Student: The target is the bacterial ribosomal RNA large subunit methyltransferase H.

Target sequence: MAFGYRLLWIGRRARDPLLESAGDYATRLARYAPLERAMIRDSDKAGEGHALLEKLRAGDHIVCLDERGKTPTTVELSHCITGWMKNQRAVVFVIGGADGLHDDVKARARETISLSRFTLPHRLAQVVLLEQLYRAHTLLKGEKYHRA

Starting minibinder: GESEEEEFEELMEALYEFINYLMDRFNKGEMTDEIIKVLLALILLYKDVEDGDIDFEDLKDDFMDFMDEFFVLQ

Backbone model:
């Protein structure tokens, strides 16, 4: 299995202007590493958890987003990425819905990170995650960062 | 100086409180697309300060620019 990103998030089909922003950063991130994104329709916590577990694969390096996780700086995130690349596994970020992630999903996580000191609403978390990954990759490559 | 350090702390507190105010409005569905973009920019600005990527003068300038934009959008 080769290194690359998968992003699984709980969302709705309704138009969301933040999905456009997420798409912009996703396009930029894709220059540095393969990226797959998949939305799971919001429901209750148990249904969301079941659907998320069905999307996870054996050998995935699962990273849950949770406010109680470590909050890496851009430099610290770049070091995480270097380590993830050495593992040669898909890195799968999981973003829960409004009610949070089911315990069974969290039990599968190899890491838990927080994106900021704020308790980010889940819709905002996707954009911030993609921006932070893009920024960290520009740092690793010595390239100029361009905010969208 | 004490007054500069106090000004920085006051500005960071104001930014933090304003971000939380906007996130509350966001969670209630009370924001236009333009205001949502301001909220995102403010969250990223706060992160830049936490990471040591910008200094106090840049924080002041950027925060005031976003506040000006927010009030224009009201």
């Amino acid at each position: 299995m080769a290194f690359g990103y998968r992003l699984l998030w709980i969302g709705r089909r309704a138009r969301d202007p933040l999905l456009e922003s997420a798409g912009d950063y996703a396009t930029r991130l894709a220059r540095y590493a393969p990226l797959e994104r998949a939305m799971i329709r919001d429901s209750d916590k148990a249904g969301e958890g079941h659907a998320l577990l069905e999307k996870l694969r054996a050998g995935d390096h699962i990273v849950c987003l949770d406010e109680r996780g470590k909050t890496p700086t851009t430099v610290e995130l770049s070091h995480c990425i270097t380590g993830w690349m050495k593992n040669q596994r898909a890195v799968v970020f999981v973003i829960g819905g409004a009610d949070g992630l089911h315990d069974d999903v969290k039990a599968r996580a190899r890491e838990t990170i927080s994106l900021s000191r704020f308790t980010l609403p889940h819709r905002l978390a996707q954009v911030v995650l993609l921006e932070q990954l893009y920024r960290a990759h520009t740092l690793l490559k010595g390239e100029k960062y361009h905010r969208a | 100086g004490e007054s500069e350090e106090e000004e920085f702390e006051e500005l960071m507190e104001a930014l933090y409180e304003f971000i939380n105010y906007l996130m509350d409005r966001f969670n209630k569905g009370e924001m236009t697309d333009e205001i949502i973009k301001v909220l995102l920019a403010l969250i990223l600005l706060y992160k830049d300060v936490e990471d040591g990527d910008i200094d106090f003068e840049d924080l002041k300038d950027d925060f005031m620019d976003f506040m000006d934009e927010f009030f224009v959008l009201q």

All structures and binding effects here are computed predictions, not measurements. What happens with the binder mutations N27M and I43W?

Tutor: N27 grazes the target's P121, and I43 rests against its L120. The pair is predicted to destabilize the complex greatly, leaving no reliable binding arrangement. Tryptophan may be too bulky at 43, though either mutation could be responsible.

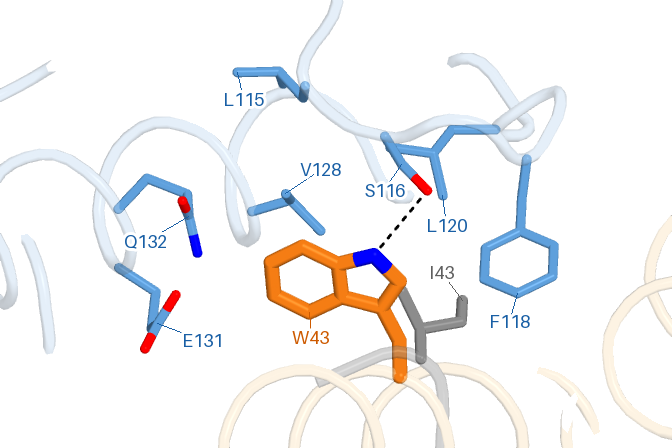
Binder mutation I43W near target L120 and V128, with the old side chain gray, the new one orange and target residues blue. In every panel, a dashed line is a polar contact in that particular model; the discussion ignores those that don't recur across predictions.

Student: What about E50D with D62K?

Tutor: E50 forms a salt bridge with the target's R117, while D62, on helix 3, has no lasting target contact. Computed binding goes up, and this variant becomes the reference. The shorter D50 keeps the bridge, K62 stays clear, and binder I43 now also reaches target L124. These contacts don't reveal which mutation helps.

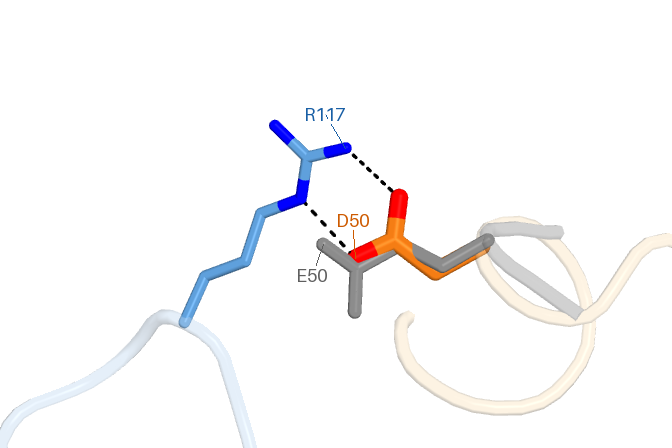
E50D beside target R117.

Student: And Y16F with D48M?

Tutor: Y16 lies against the target's F118, and D48 pairs with its R135. The variant is predicted to stabilize the complex, so both mutations carry forward. F16 keeps the aromatic contact, and M48 lies along R135. Arginine's hydrocarbon stem may suit a nonpolar neighbor, but the two effects aren't separated.

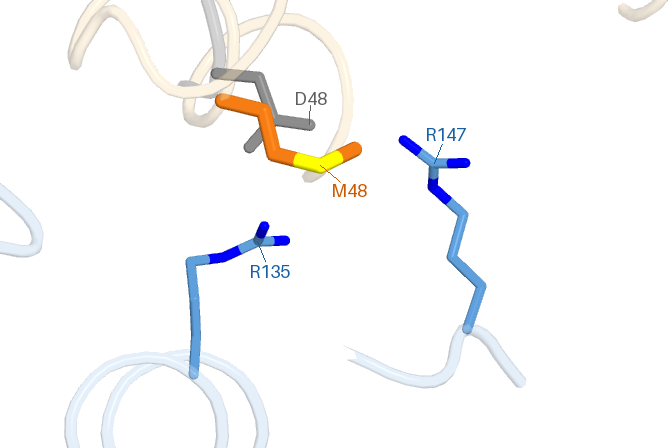
D48M with target R135 and R147.

Student: How do Y46F and D50E compare?

Tutor: Y46 touches the target's R117 and F118, and D50 bridges to R117. Computed binding is essentially unchanged, so the reference stays. Both replacements keep those contacts, and binder K47 gains a hydrogen bond to target Q132. The ring and the negative charge seem more important than the hydroxyl or the acid's length.

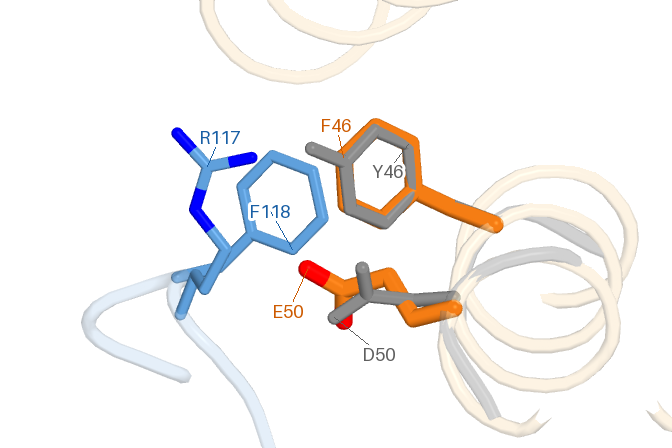
Y46F and D50E with target R117 and F118.

Student: Suppose we combine I19V, M23L, I36Q and F66Y?

Tutor: I19 and M23 cover the target's F118, with M23 also meeting P121. I36 touches target L18, and F66 makes no consistent contact. Computed binding rises, making this the new reference. V19 and L23 preserve their contacts, Y66 stays off the interface, and Q36 hydrogen-bonds to target R123. Binder L39 also picks up target L124, and K47 bonds to target Q132. The added polar contacts may help, but no mutation can be credited alone.

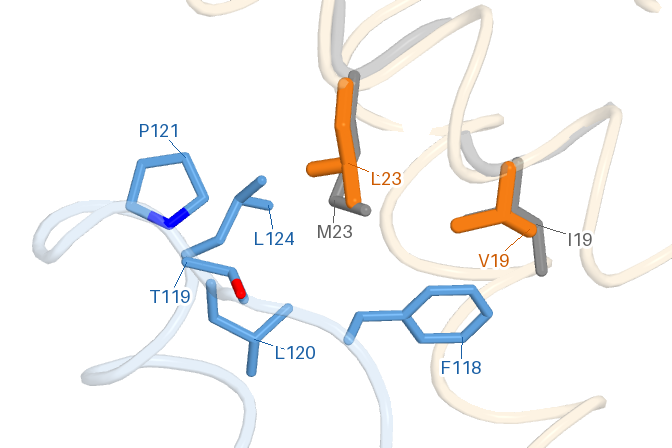
M23L and I19V near target F118 and P121.

Student: What do F26S and K37A do?

Tutor: F26 nestles among the target's L18, P121, R123 and L124, while K37 forms a salt bridge with its E20. Computed binding drops sharply. Neither small replacement holds on to the target, and binder Q36 loses its bond to R123. Removing the ring probably leaves a hydrophobic hollow unfilled, and the lost charge pair may add to the cost.

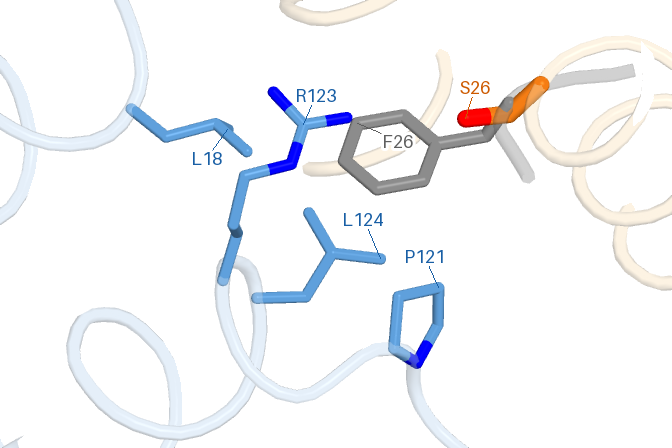
F26S with target L18, P121, R123 and L124.

Student: How about F16L, L23M, L44Y and K47T?

Tutor: F16 and L23 sit on the target's F118, and L44 on its V128 and E131. K47 hydrogen-bonds to target Q132 and the backbone of P72. The set is predicted to destabilize the complex severely, and no trustworthy placement emerges. Threonine is probably too short for lysine's bonds, and tyrosine may crowd position 44. The starting design already has M23, making it a less likely cause.

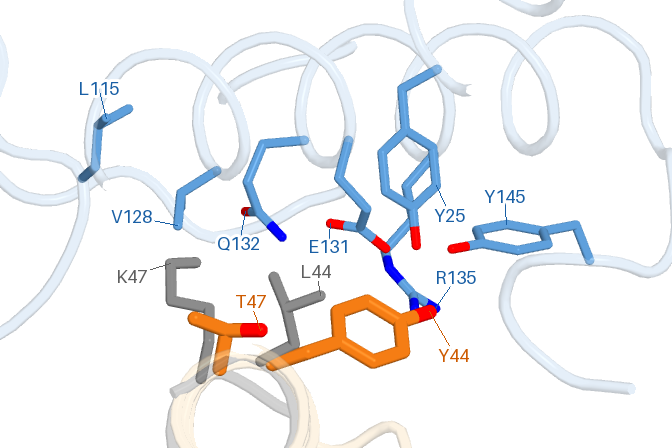
K47T and L44Y overlaid on the reference pose, near target V128, E131 and Q132.

Student: And L40A together with Y46F?

Tutor: L40 contacts the target's L124 and V127, and Y46 its R117 and F118. Computed binding goes down a long way. A40 only brushes its partners, F46 keeps its own, and binder D33 loses a salt bridge to target R15. Since Y46F appeared tolerable earlier, lost hydrophobic bulk at 40 is the likelier cause.

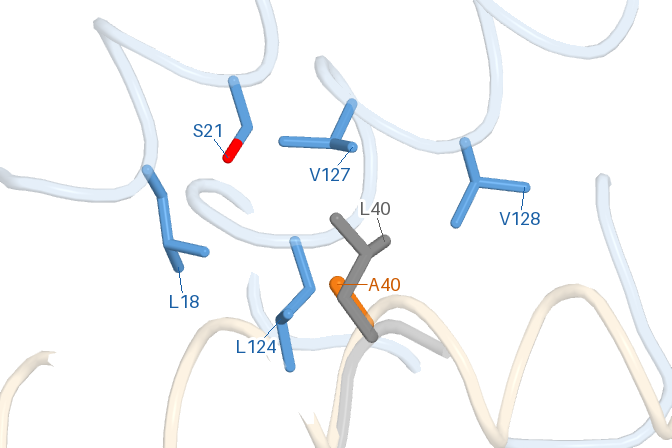
L40A near target L124 and V127.

Student: What if Y46F comes with A41N?

Tutor: A41 has no regular contact with the target, and Y46 again starts against target R117 and F118. The predicted stability of the complex holds about level, and the reference is kept. N41 stays clear and F46 retains both partners. Binder K62 approaches the like-charged target R147, and D50 loses its packing against R117, with little apparent net cost. This supports suspecting L40A in the previous variant.

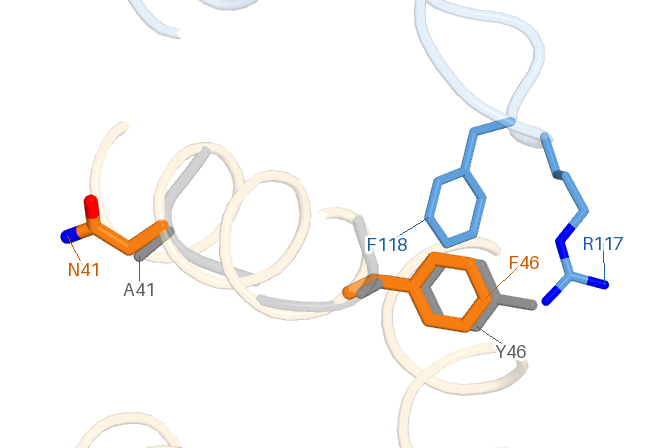
Y46F and A41N, with target R117 and F118.

Student: What comes of F26H, D33E, L39Y and D51S?

Tutor: F26 occupies the hollow by the target's L18 and L124, and L39 also touches L124. D33 meets target R15 and P17, while D51 touches target T73 and hydrogen-bonds to the backbone of T74. Together they are predicted to destabilize the complex heavily, and the binder's position becomes uncertain. Histidine may be too polar for the hollow, and serine lacks aspartate's charge, but the causes are entangled.

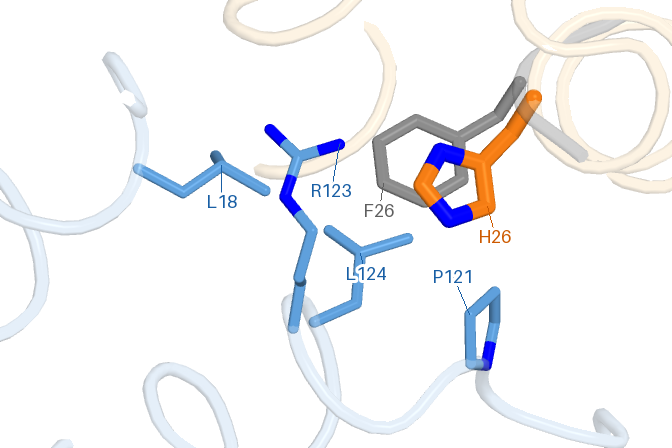
F26H overlaid on the reference pose, among target L18, P121, R123 and L124.

Student: Take L23P, F26L, K37E and L39V.

Tutor: L23 and F26 flank the target's P121, K37 pairs with its E20, and L39 touches its L124. Computed binding falls steeply, with no dependable model of the complex. Proline could disrupt helix 1, E37 would face a like charge, and the smaller L26 and V39 could leave gaps.

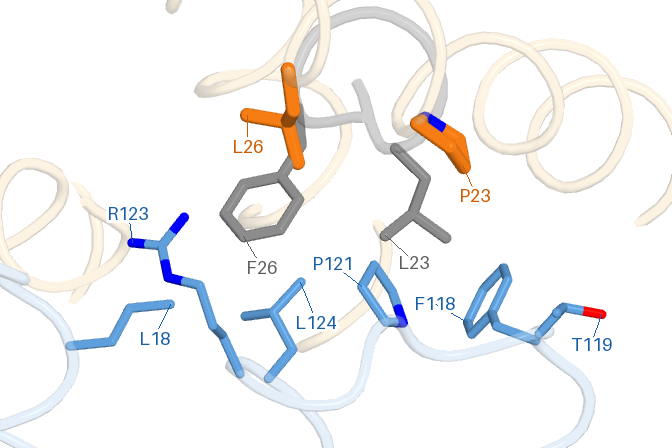
F26L and L23P overlaid on the reference pose, near target F118, P121 and L124.

Student: How do K47R and D51Y fare?

Tutor: K47 bonds to the target's Q132 and P72 backbone, and D51 to its T74 backbone. A large destabilization is predicted. R47 keeps Q132 but switches to the backbone of target L115, while Y51 bonds to P72 and lies against T73 and T74. Binder L40 gains target L18 and Y46 bonds to target R117, but M48 and D50 lose their packing on the target's arginines. The larger side chains may displace a well-fitted polar network, so new contacts need not mean progress.

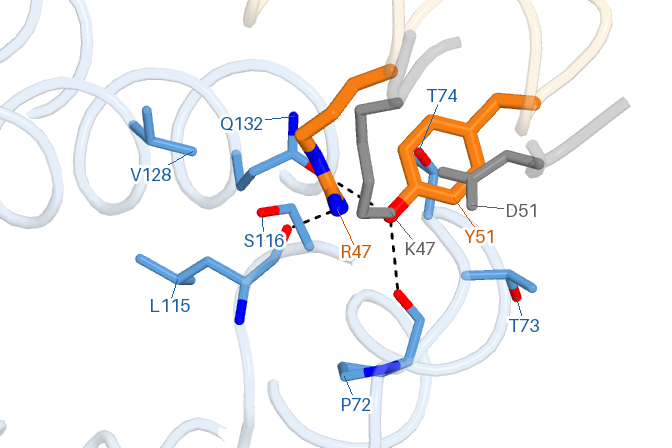
K47R and D51Y near target P72, T74, L115 and Q132.

Student: What about N20L with Y46R?

Tutor: Both original residues touch the target's F118, and Y46 also meets its R117. Computed binding goes down markedly. Both replacements still reach F118, but R46 puts positive charge beside R117, and binder D50 no longer nestles against that arginine. Repulsion is a plausible cause, although N20L isn't tested separately.

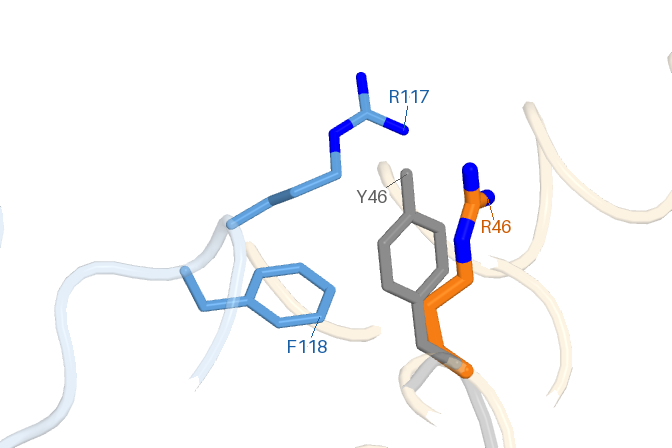
Y46R with target R117 and F118.

Student: And L40V with L44N?

Tutor: These leucines line a target helix, L40 at L124 and V127, and L44 at V128 and E131. The mutations are predicted to destabilize the complex strongly, and no convincing binding mode remains. Valine has less reach and asparagine is polar, so hydrophobic coverage probably suffers.

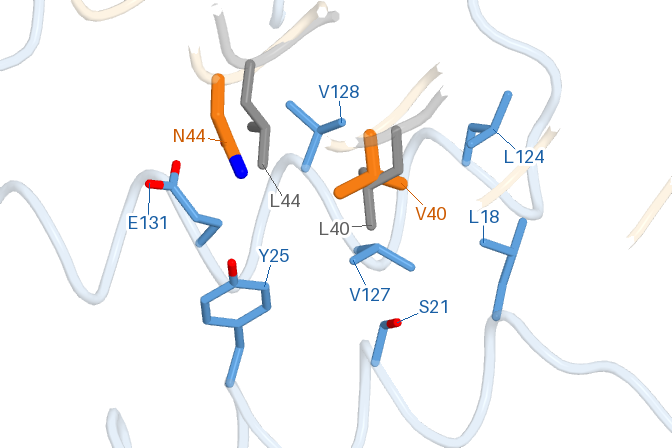
L40V and L44N overlaid on the reference pose, near target L124, V127, V128 and E131.

Student: What if L40V is paired with L44Q?

Tutor: The same leucine contacts, from target L124 to E131, are at stake. Again computed binding plunges, and the binder cannot be placed reliably. The longer amide offers no rescue. Either polarity at 44 or the shared L40V could explain both results.

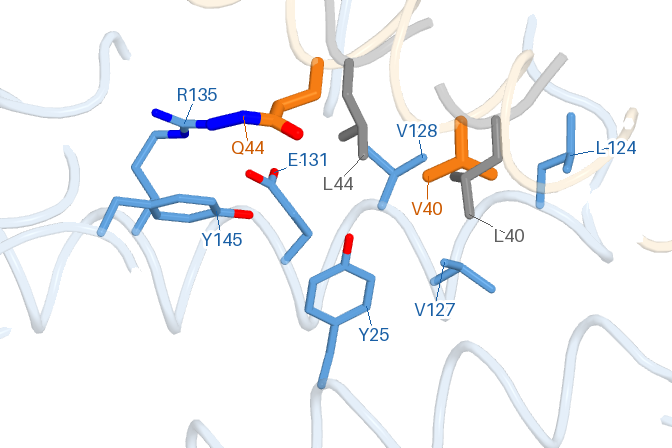
L44Q and L40V near target L124, V127, V128 and E131.

Student: What happens with V19F, L44M, K47R and M48F?

Tutor: In that order, the original residues meet the target's F118, its V128 and E131, its P72 and Q132, and its R135. The complex is predicted to be far less stable, with no well-defined arrangement. Added bulk may crowd the interface, but no contacts are available to confirm that.

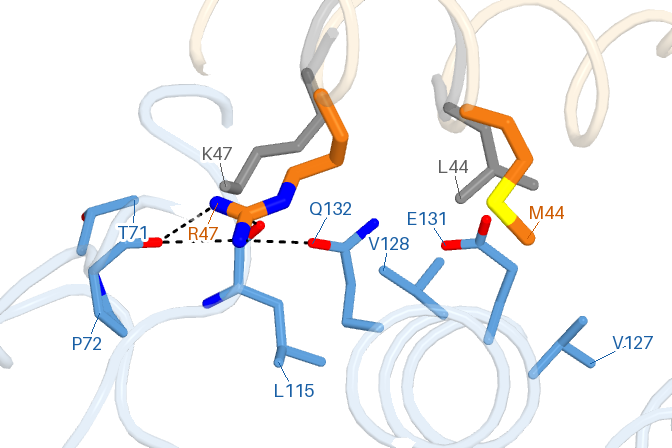
K47R and L44M near target P72, V128, E131 and Q132.

Student: And V19I with K47R?

Tutor: V19 touches the target's F118, and K47 links its P72 and Q132. Computed binding goes down, though less drastically. I19 and R47 keep those contacts and binder L40 gains target L18, but M48, D50 and D51 lose their packing against target R135, R117 and T73, respectively. Every variant with K47R does worse, suggesting arginine unsettles its neighbors, although it never appears alone.

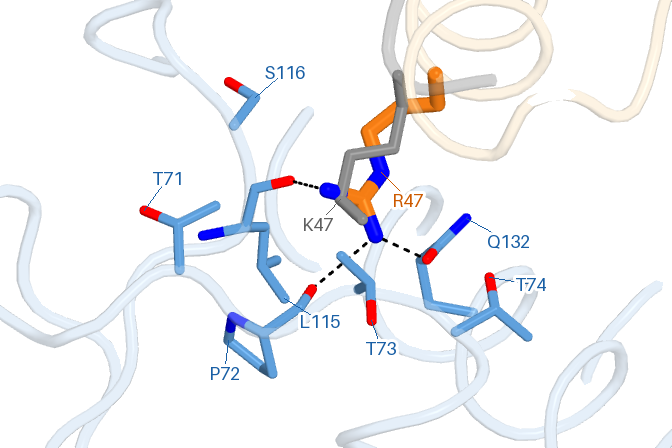
K47R near target P72, T73 and Q132.

Student: Which design is best overall, and what does this target want?

Tutor: The best carries E50D, D62K, Y16F, D48M, I19V, M23L, I36Q and F66Y. Its computed binding is far above the start's, and its interface is modelled with confidence.

Final sequence: GESEEEEFEELMEALFEFVNYLLDRFNKGEMTDEIQKVLLALILLYKMVDDGDIDFEDLKDKFMDYMDEFFVLQ

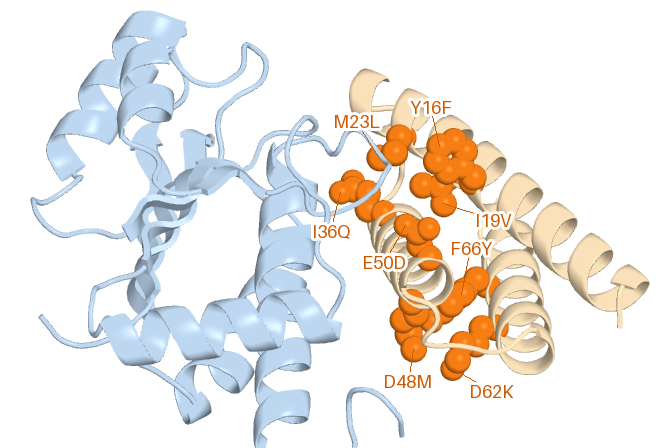
The final complex, with the target pale blue, the binder pale orange and side chains that differ from the start as orange spheres.

Tutor: The predictions favor a hydrophobic center on binder helices 1 and 2. F16, V19, L23 and an aromatic residue at 46 surround target F118. F26 fills the hollow between target L18, P121, R123 and L124, while L39, L40, I43 and L44 cover the target from L120 to E131.

Around that center, they favor matched partners: an acid at binder 50 for target R117, D33 for R15, K37 for E20, Q36 for R123 and M48 along R135. Binder K47 and D51 secure the target's P72 to T74 loop, with K47 also reaching Q132.

They disfavor shrinking binder 26 or 40, tryptophan at 43, polar residues at 44, replacing K47, proline in helix 1 and positive charge beside target R117. These mutations all come in combinations, so each individual preference remains an inference.